# Designing a minibinder for heat shock factor-binding protein 1

The target is heat shock factor-binding protein 1 from Dendroctonus ponderosae.

Target sequence: MVDVKDDMTNNDTESYGAANAADPKNVQELTQYVQSLLQTIQDKFQNMSDQILTRIDEMGTRIDDLEKNIGDLMTQAGVEAPDK

Starting binder sequence: SIKKAMKKLKKLRKEALKLFEEIKSMPPSEAIFTMGKLIPKLDEAFAVLDEINEMVKAGEITDLETAKELVDLLKDWVDFAAKVKKEGKEMNS

The predicted pose of the binder on its target:
Amino acid sequence: MVDVKDDMTNNDTESYGAANAADPKNVQELTQYVQSLLQTIQDKFQNMSDQILTRIDEMGTRIDDLEKNIGDLMTQAGVEAPDK
Amino acid sequence: SIKKAMKKLKKLRKEALKLFEEIKSMPPSEAIFTMGKLIPKLDEAFAVLDEINEMVKAGEITDLETAKELVDLLKDWVDFAAKVKKEGKEMNS
């Protein structure tokens, strides 16, 4: 006959035979949720950073076009075109 | 008028630079909200640049001083763009 020995840690770590309220699995699931949330935040940060950088590149193109048009206008008026 | 548009473009650059400097000093979770402010400011700047370009193509710049002021303002925006490209990549790495 082999008795199942209780140890004091088992009584405190068990709840009603269901591993729900104090279950390490529930803590692990919360940890995974928090990690997933942090990853979502980082992904959104990266996406918004990419949106900003794309707009900055487009701005360079628009400025180049505008500078050309200013130069063309000044040449048509018989004045030296402004430098970049 | 083109002077009014140029003044708005100057103001937008100052605001965009301030927002970018704030973003660099924030963790990602806070920076997202400030990026949400910066993106529309850049879109406003595009709209103003497009307005100015239409005025230039229509010949509405009639004096050299205004043309030089506009070129200087555009150089300020190029400097801002270069700063964002360099320091924005460092922020993501």

Every structure and binding effect described here is computed, and none has been measured.

## The binder's second helix

Q: Binder Pro28 rests against target Phe45. How does Pro28Leu compare with the starting design?

A: It ranks worse, so the start remains the incumbent. Leucine reaches target Ile41 and Gln42 as well as Phe45, but binder Ser29 loses target Ile41 and binder Ala67 loses target Met74. The longer side chain may shift how the binder sits.

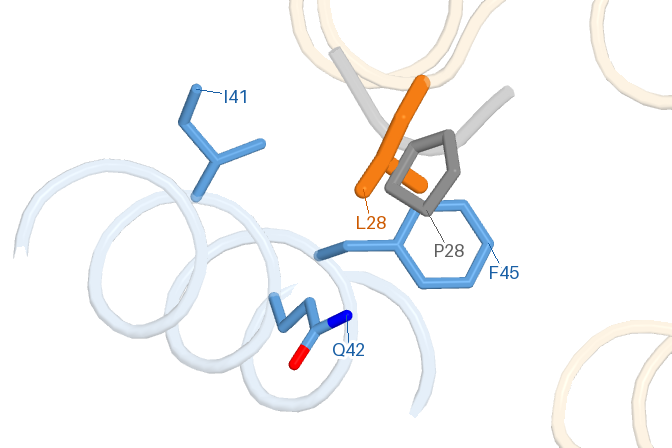
Pro28Leu near target Ile41, Gln42 and Phe45, with the old side chain gray, the new one orange and target residues blue. Here and below, any dashes link polar atoms that lie close in one sampled model; the discussion ignores those that don't recur across predictions.

Q: Binder Ile39 nestles among target Met48, Gln51, Ile52 and Arg55. What does Ile39Val do?

A: The swap is predicted to impair binding severely, and no reliable bound arrangement emerges. Valine is only one carbon smaller, which suggests that this site needs isoleucine's full reach.

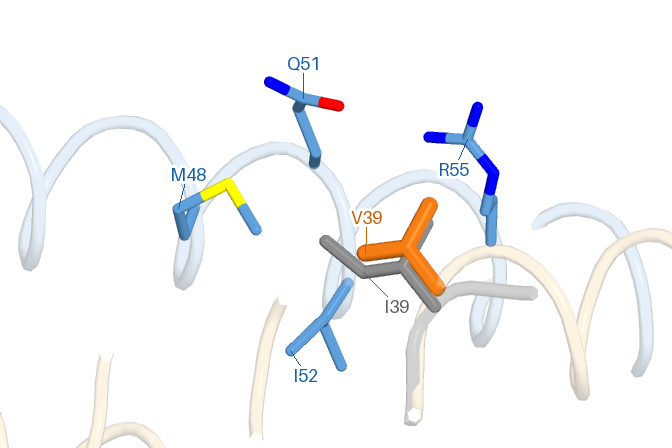
Ile39Val with target Met48, Gln51, Ile52 and Arg55.

Q: Binder Val56 lies against target Leu66, Asn69 and Ile70. How does Val56Ala fare?

A: This mutant ranks worse. Alanine keeps no consistent hold on the target, and binder Ile32 loses target Ile41. A lone methyl group is probably too short to cover this largely hydrophobic patch.

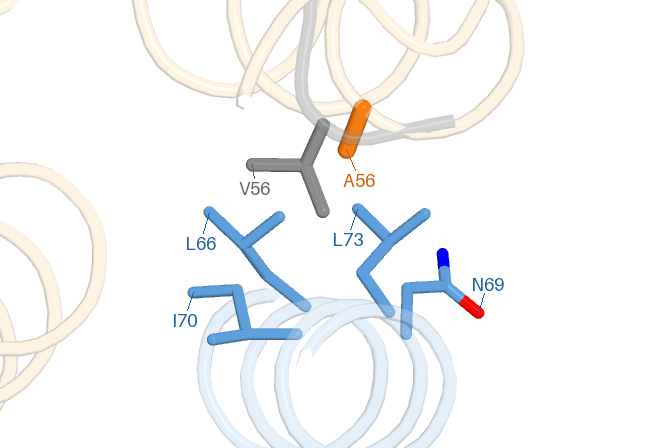
Val56Ala with target Leu66, Asn69, Ile70 and Leu73.

Q: Binder Asn53 touches target Leu66 and hydrogen-bonds to target Asn69. What follows from Asn53Arg?

A: It is predicted to be very harmful, leaving the complex without a dependable model. Long, charged arginine may be unable to fit where the compact amide makes its bond.

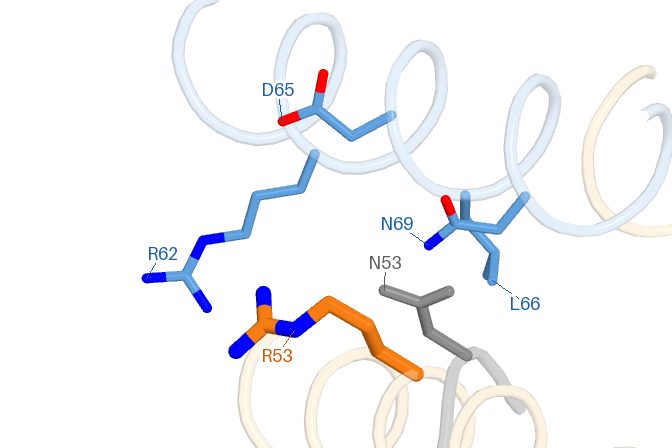
Asn53Arg with target Arg62, Asp65, Leu66 and Asn69.

Q: Ile39Asp puts an acid in the binder position between target Met48, Gln51, Ile52 and Arg55. What is the effect?

A: The mutant ranks far worse, and its placement on the target is uncertain. Although Arg55 offers an opposite charge, that probably cannot repay the loss of hydrophobic bulk beside Met48 and Ile52.

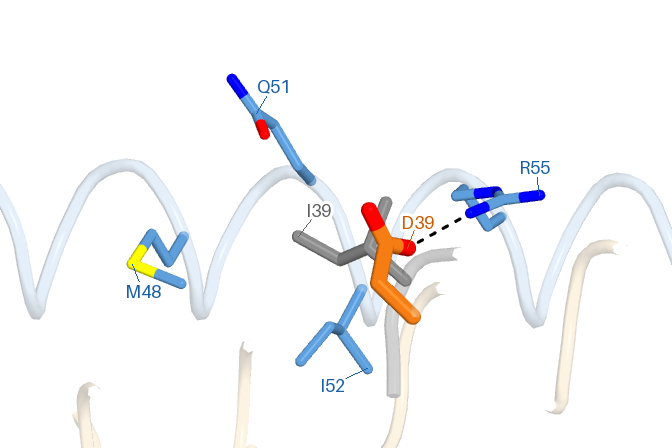
Ile39Asp beside target Met48, Gln51, Ile52 and Arg55.

Q: How does Ile39Gln, with a longer, neutral side chain, do in place of that same isoleucine?

A: Binding is predicted to be badly impaired, again with no trustworthy structure. Taken together, valine, aspartate and glutamine suggest that the site wants both the size and the nonpolar character of isoleucine.

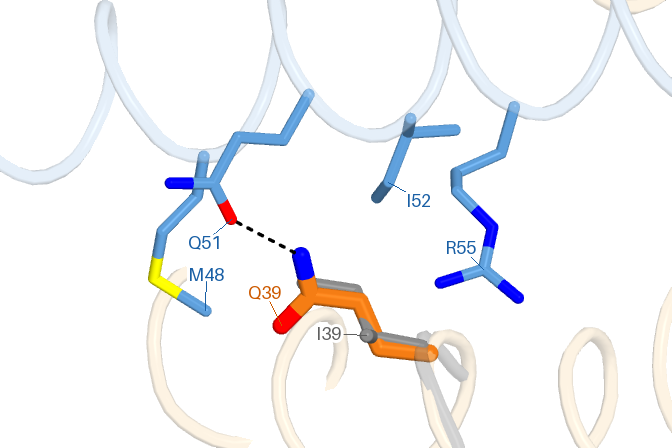
Ile39Gln amid target Met48, Gln51, Ile52 and Arg55.

Q: Pro28Phe replaces the binder proline next to target Phe45 with an aromatic ring. How does it rank?

A: Far worse, and the two chains find no convincing fit. Both larger residues fall behind proline, so room may be limited, or proline may help shape the start of this helix.

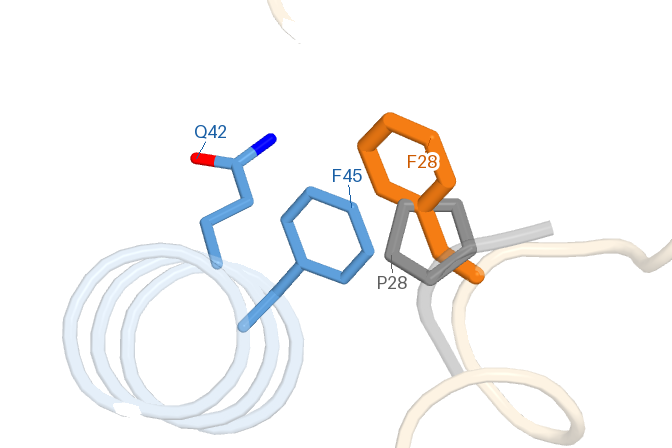
Pro28Phe with target Gln42 and Phe45.

Q: Binder Ser29 touches target Ile41. What comes of Ser29Ile?

A: The swap is predicted to be harmless but no help, and is not kept. Isoleucine meets the same Ile41, perhaps too near the interface's edge for extra hydrophobic surface to matter.

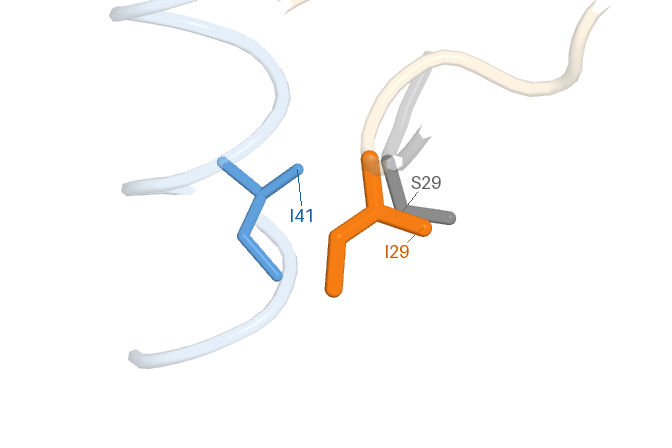
Ser29Ile with target Ile41.

## The third helix and the adjoining surface

Q: Binder Val84 leans on target Ile56. What happens with Val84Ala?

A: It is predicted to impair binding. Alanine still touches Ile56, which gains binder Phe80 as a neighbor and loses binder Ala81. The smaller side chain probably makes for looser packing.

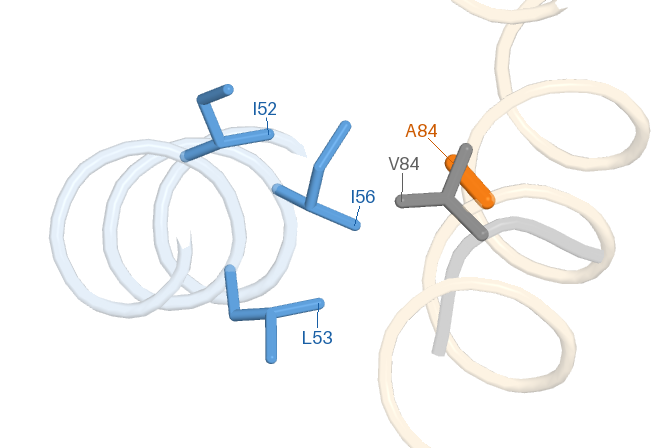
Val84Ala with target Ile52, Leu53 and Ile56.

Q: Asn53Ser shortens the binder residue that touches target Leu66 and bonds to target Asn69. Where does it rank?

A: It ranks worse than the incumbent. Serine only grazes both residues, and the hydrogen bond is gone. With arginine also falling behind, asparagine's length and amide geometry seem well matched to this spot.

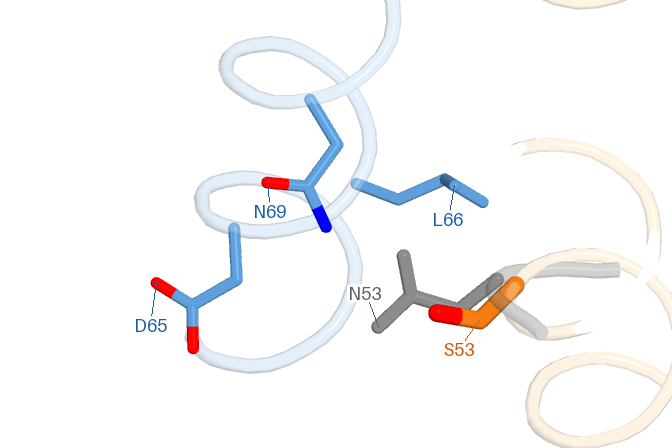
Asn53Ser with target Asp65, Leu66 and Asn69.

Q: Binder Lys75 has no lasting contact with the target. What does Lys75Gln do?

A: The ranking is essentially unchanged, and the incumbent stays. Glutamine brushes target Glu67 and Lys84, while binder Leu64 picks up target Val79. These contacts are presumably too peripheral to count.

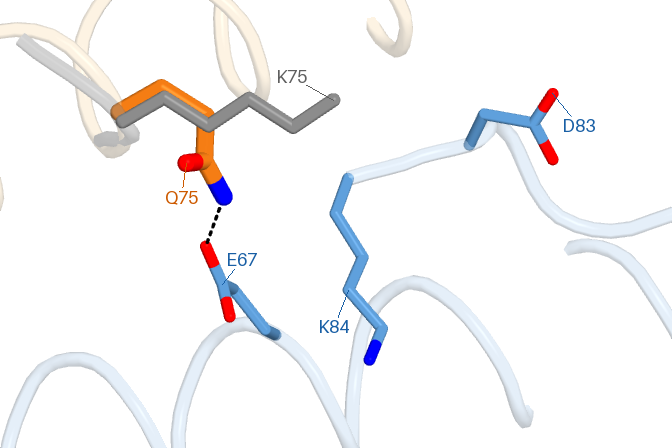
Lys75Gln with target Glu67, Asp83 and Lys84.

Q: Binder Leu74 sits against target Ile63 and Leu66. How does the polar swap Leu74Asn fare?

A: It is predicted to improve binding, and this mutant becomes the incumbent. Asparagine keeps both contacts and adds a hydrogen bond to the backbone of Ile63. Binder Leu70 gains target Leu66, while binder Ala81 loses target Ile56. Similar in shape to leucine, asparagine probably fills much the same space, with the bond offsetting the cost of burying an amide.

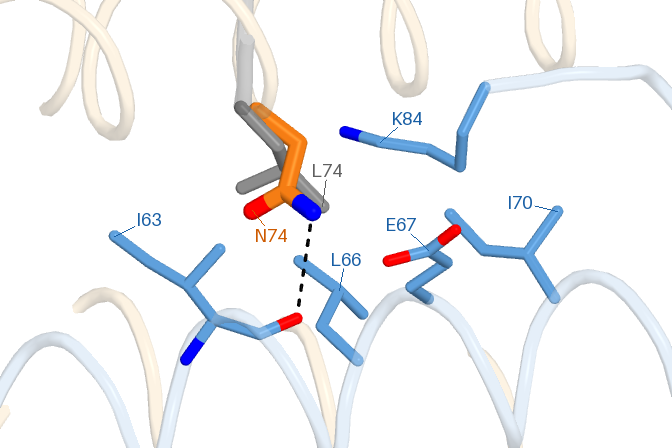
Leu74Asn with target Ile63, Leu66, Glu67 and Ile70.

Q: Binder Asn92 hydrogen-bonds to target Ser49. What is the effect of adding Asn92Gln?

A: This mutant ranks better and takes over as the incumbent, carrying Asn74 with it. Glutamine lies along target Gln46 and Ser49 and bonds to target Asp50 instead, though binder Ala67 loses target Met74. The extra methylene likely lets the amide reach a charged partner while covering more surface.

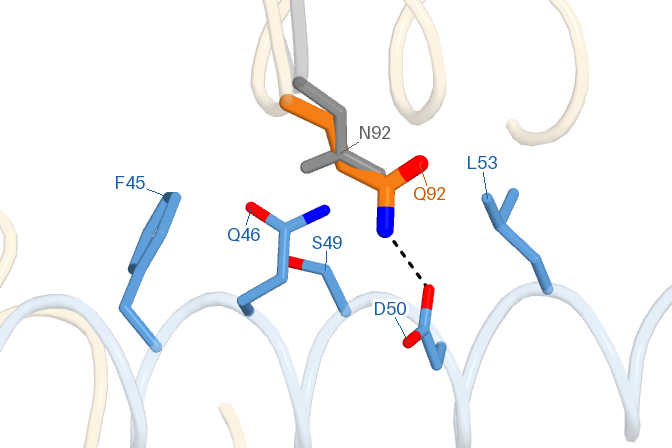
Asn92Gln with target Gln46, Ser49 and Asp50.

## Core and rim of the helical interface

Q: Binder Ser29 still touches target Ile41. How does Ser29Asp compare?

A: It ranks about level with the incumbent and is set aside. Aspartate retains Ile41, and binder Val71 gains target Pro82. Serine, isoleucine and aspartate all do similarly, as might be expected of an exposed position.

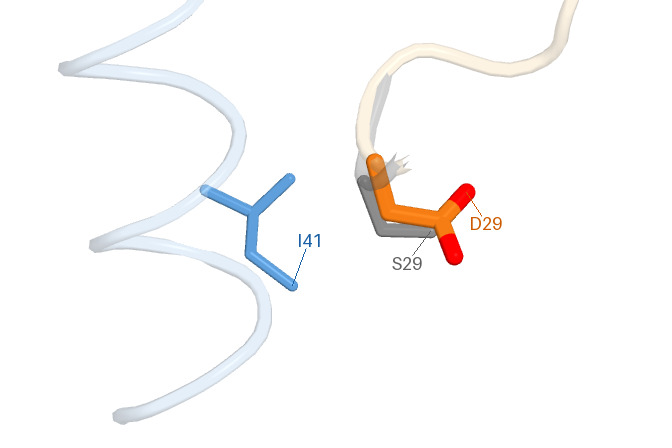
Ser29Asp beside target Ile41.

Q: In the incumbent, binder Ile32 contacts target Lys44, Phe45 and Met48. What does Ile32Glu bring?

A: The swap is predicted to be harmful. Glutamate forms a salt bridge with Lys44 and keeps Met48, but lets go of Phe45. Elsewhere, binder Leu42 and Val71 gain target Ile52 and Pro82, respectively, and binder Leu49 loses target Arg62. The ion pair probably cannot replace nonpolar contact with the aromatic ring.

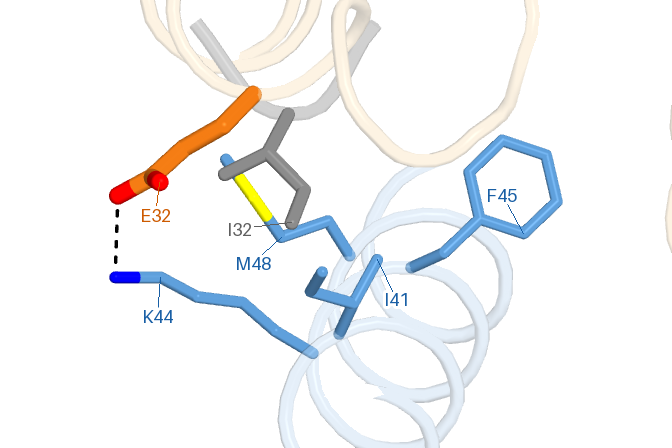
Ile32Glu with target Lys44, Phe45 and Met48.

Q: Binder Phe46 lies across target Arg55, Glu58, Met59 and Arg62. What follows from Phe46Leu?

A: It is predicted to be helpful and joins Asn74 and Gln92 in the incumbent. Leucine keeps the same partners, while new contacts join binder Leu42 to target Ile52, binder Asn53 to target Asp65, and binder Phe80 to target Met59. A smaller hydrophobic side chain may let the helices settle closer together.

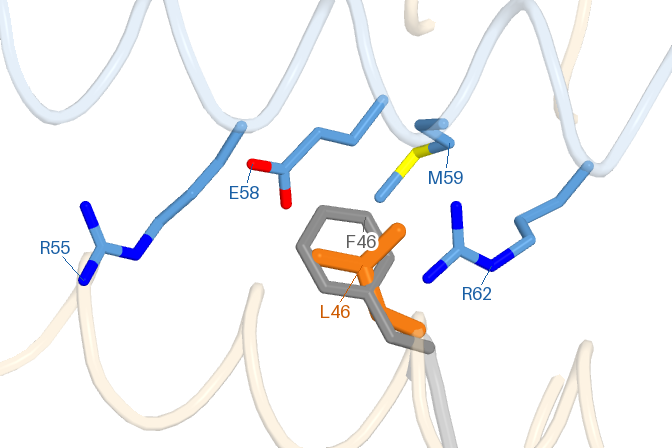
Phe46Leu with target Arg55, Glu58, Met59 and Arg62.

Q: Binder Lys75 remains without a regular partner on the target. How does Lys75Ala do?

A: It makes no appreciable difference to the ranking and is not carried forward. Alanine also stays clear of the target. As with glutamine, the position appears to contribute little.

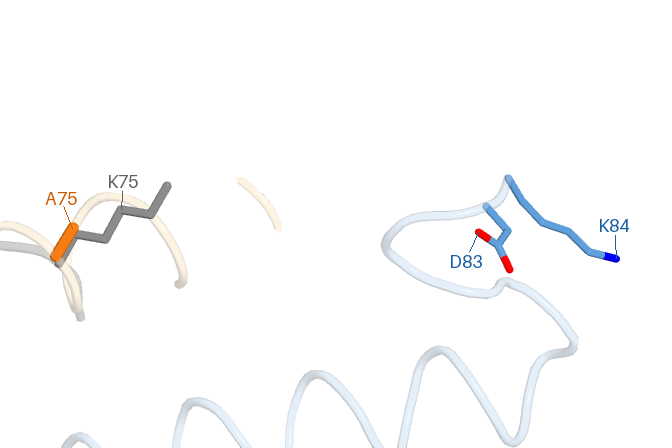
Lys75Ala with target Asp83 and Lys84.

## What the target wants

The best design combines Phe46Leu, Leu74Asn and Asn92Gln. It ranks far better than the start, and its interface is predicted with confidence.

Final binder sequence: SIKKAMKKLKKLRKEALKLFEEIKSMPPSEAIFTMGKLIPKLDEALAVLDEINEMVKAGEITDLETAKELVDLNKDWVDFAAKVKKEGKEMQS

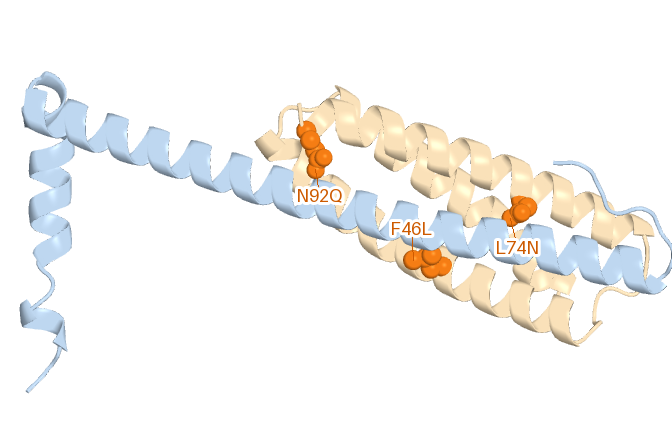
The whole final complex, with the target pale blue, the binder pale orange and side chains that differ from the start as orange spheres.

The predictions favor well-fitted hydrophobic side chains along the target's helical stripe from Phe45 to Ile70. On the binder, that means Ile32 against target Phe45 and Met48, Ile39 against Met48 and Ile52, Val84 against Ile56, and Val56 against Leu66 and Ile70. Ile39 looks especially demanding. Beside target Met59, binder position 46 does better with leucine than phenylalanine.

They also favor amides that reach a hydrogen-bond partner: binder Asn53 with target Asn69, Asn74 with the backbone of target Ile63, and Gln92 with target Asp50. Salt bridges from binder Asp43, Asp50 and Lys85 to target Arg55, Arg62 and Asp57, respectively, flank the stripe, although no mutant tests them.

The predictions argue against enlarging binder Pro28, shrinking Ile39, Val56 or Val84, making Ile32 acidic or Ile39 polar, and swapping Asn53 for a longer or shorter residue. Binder positions 29 and 75 tolerate the swaps tried, but show no gain from them.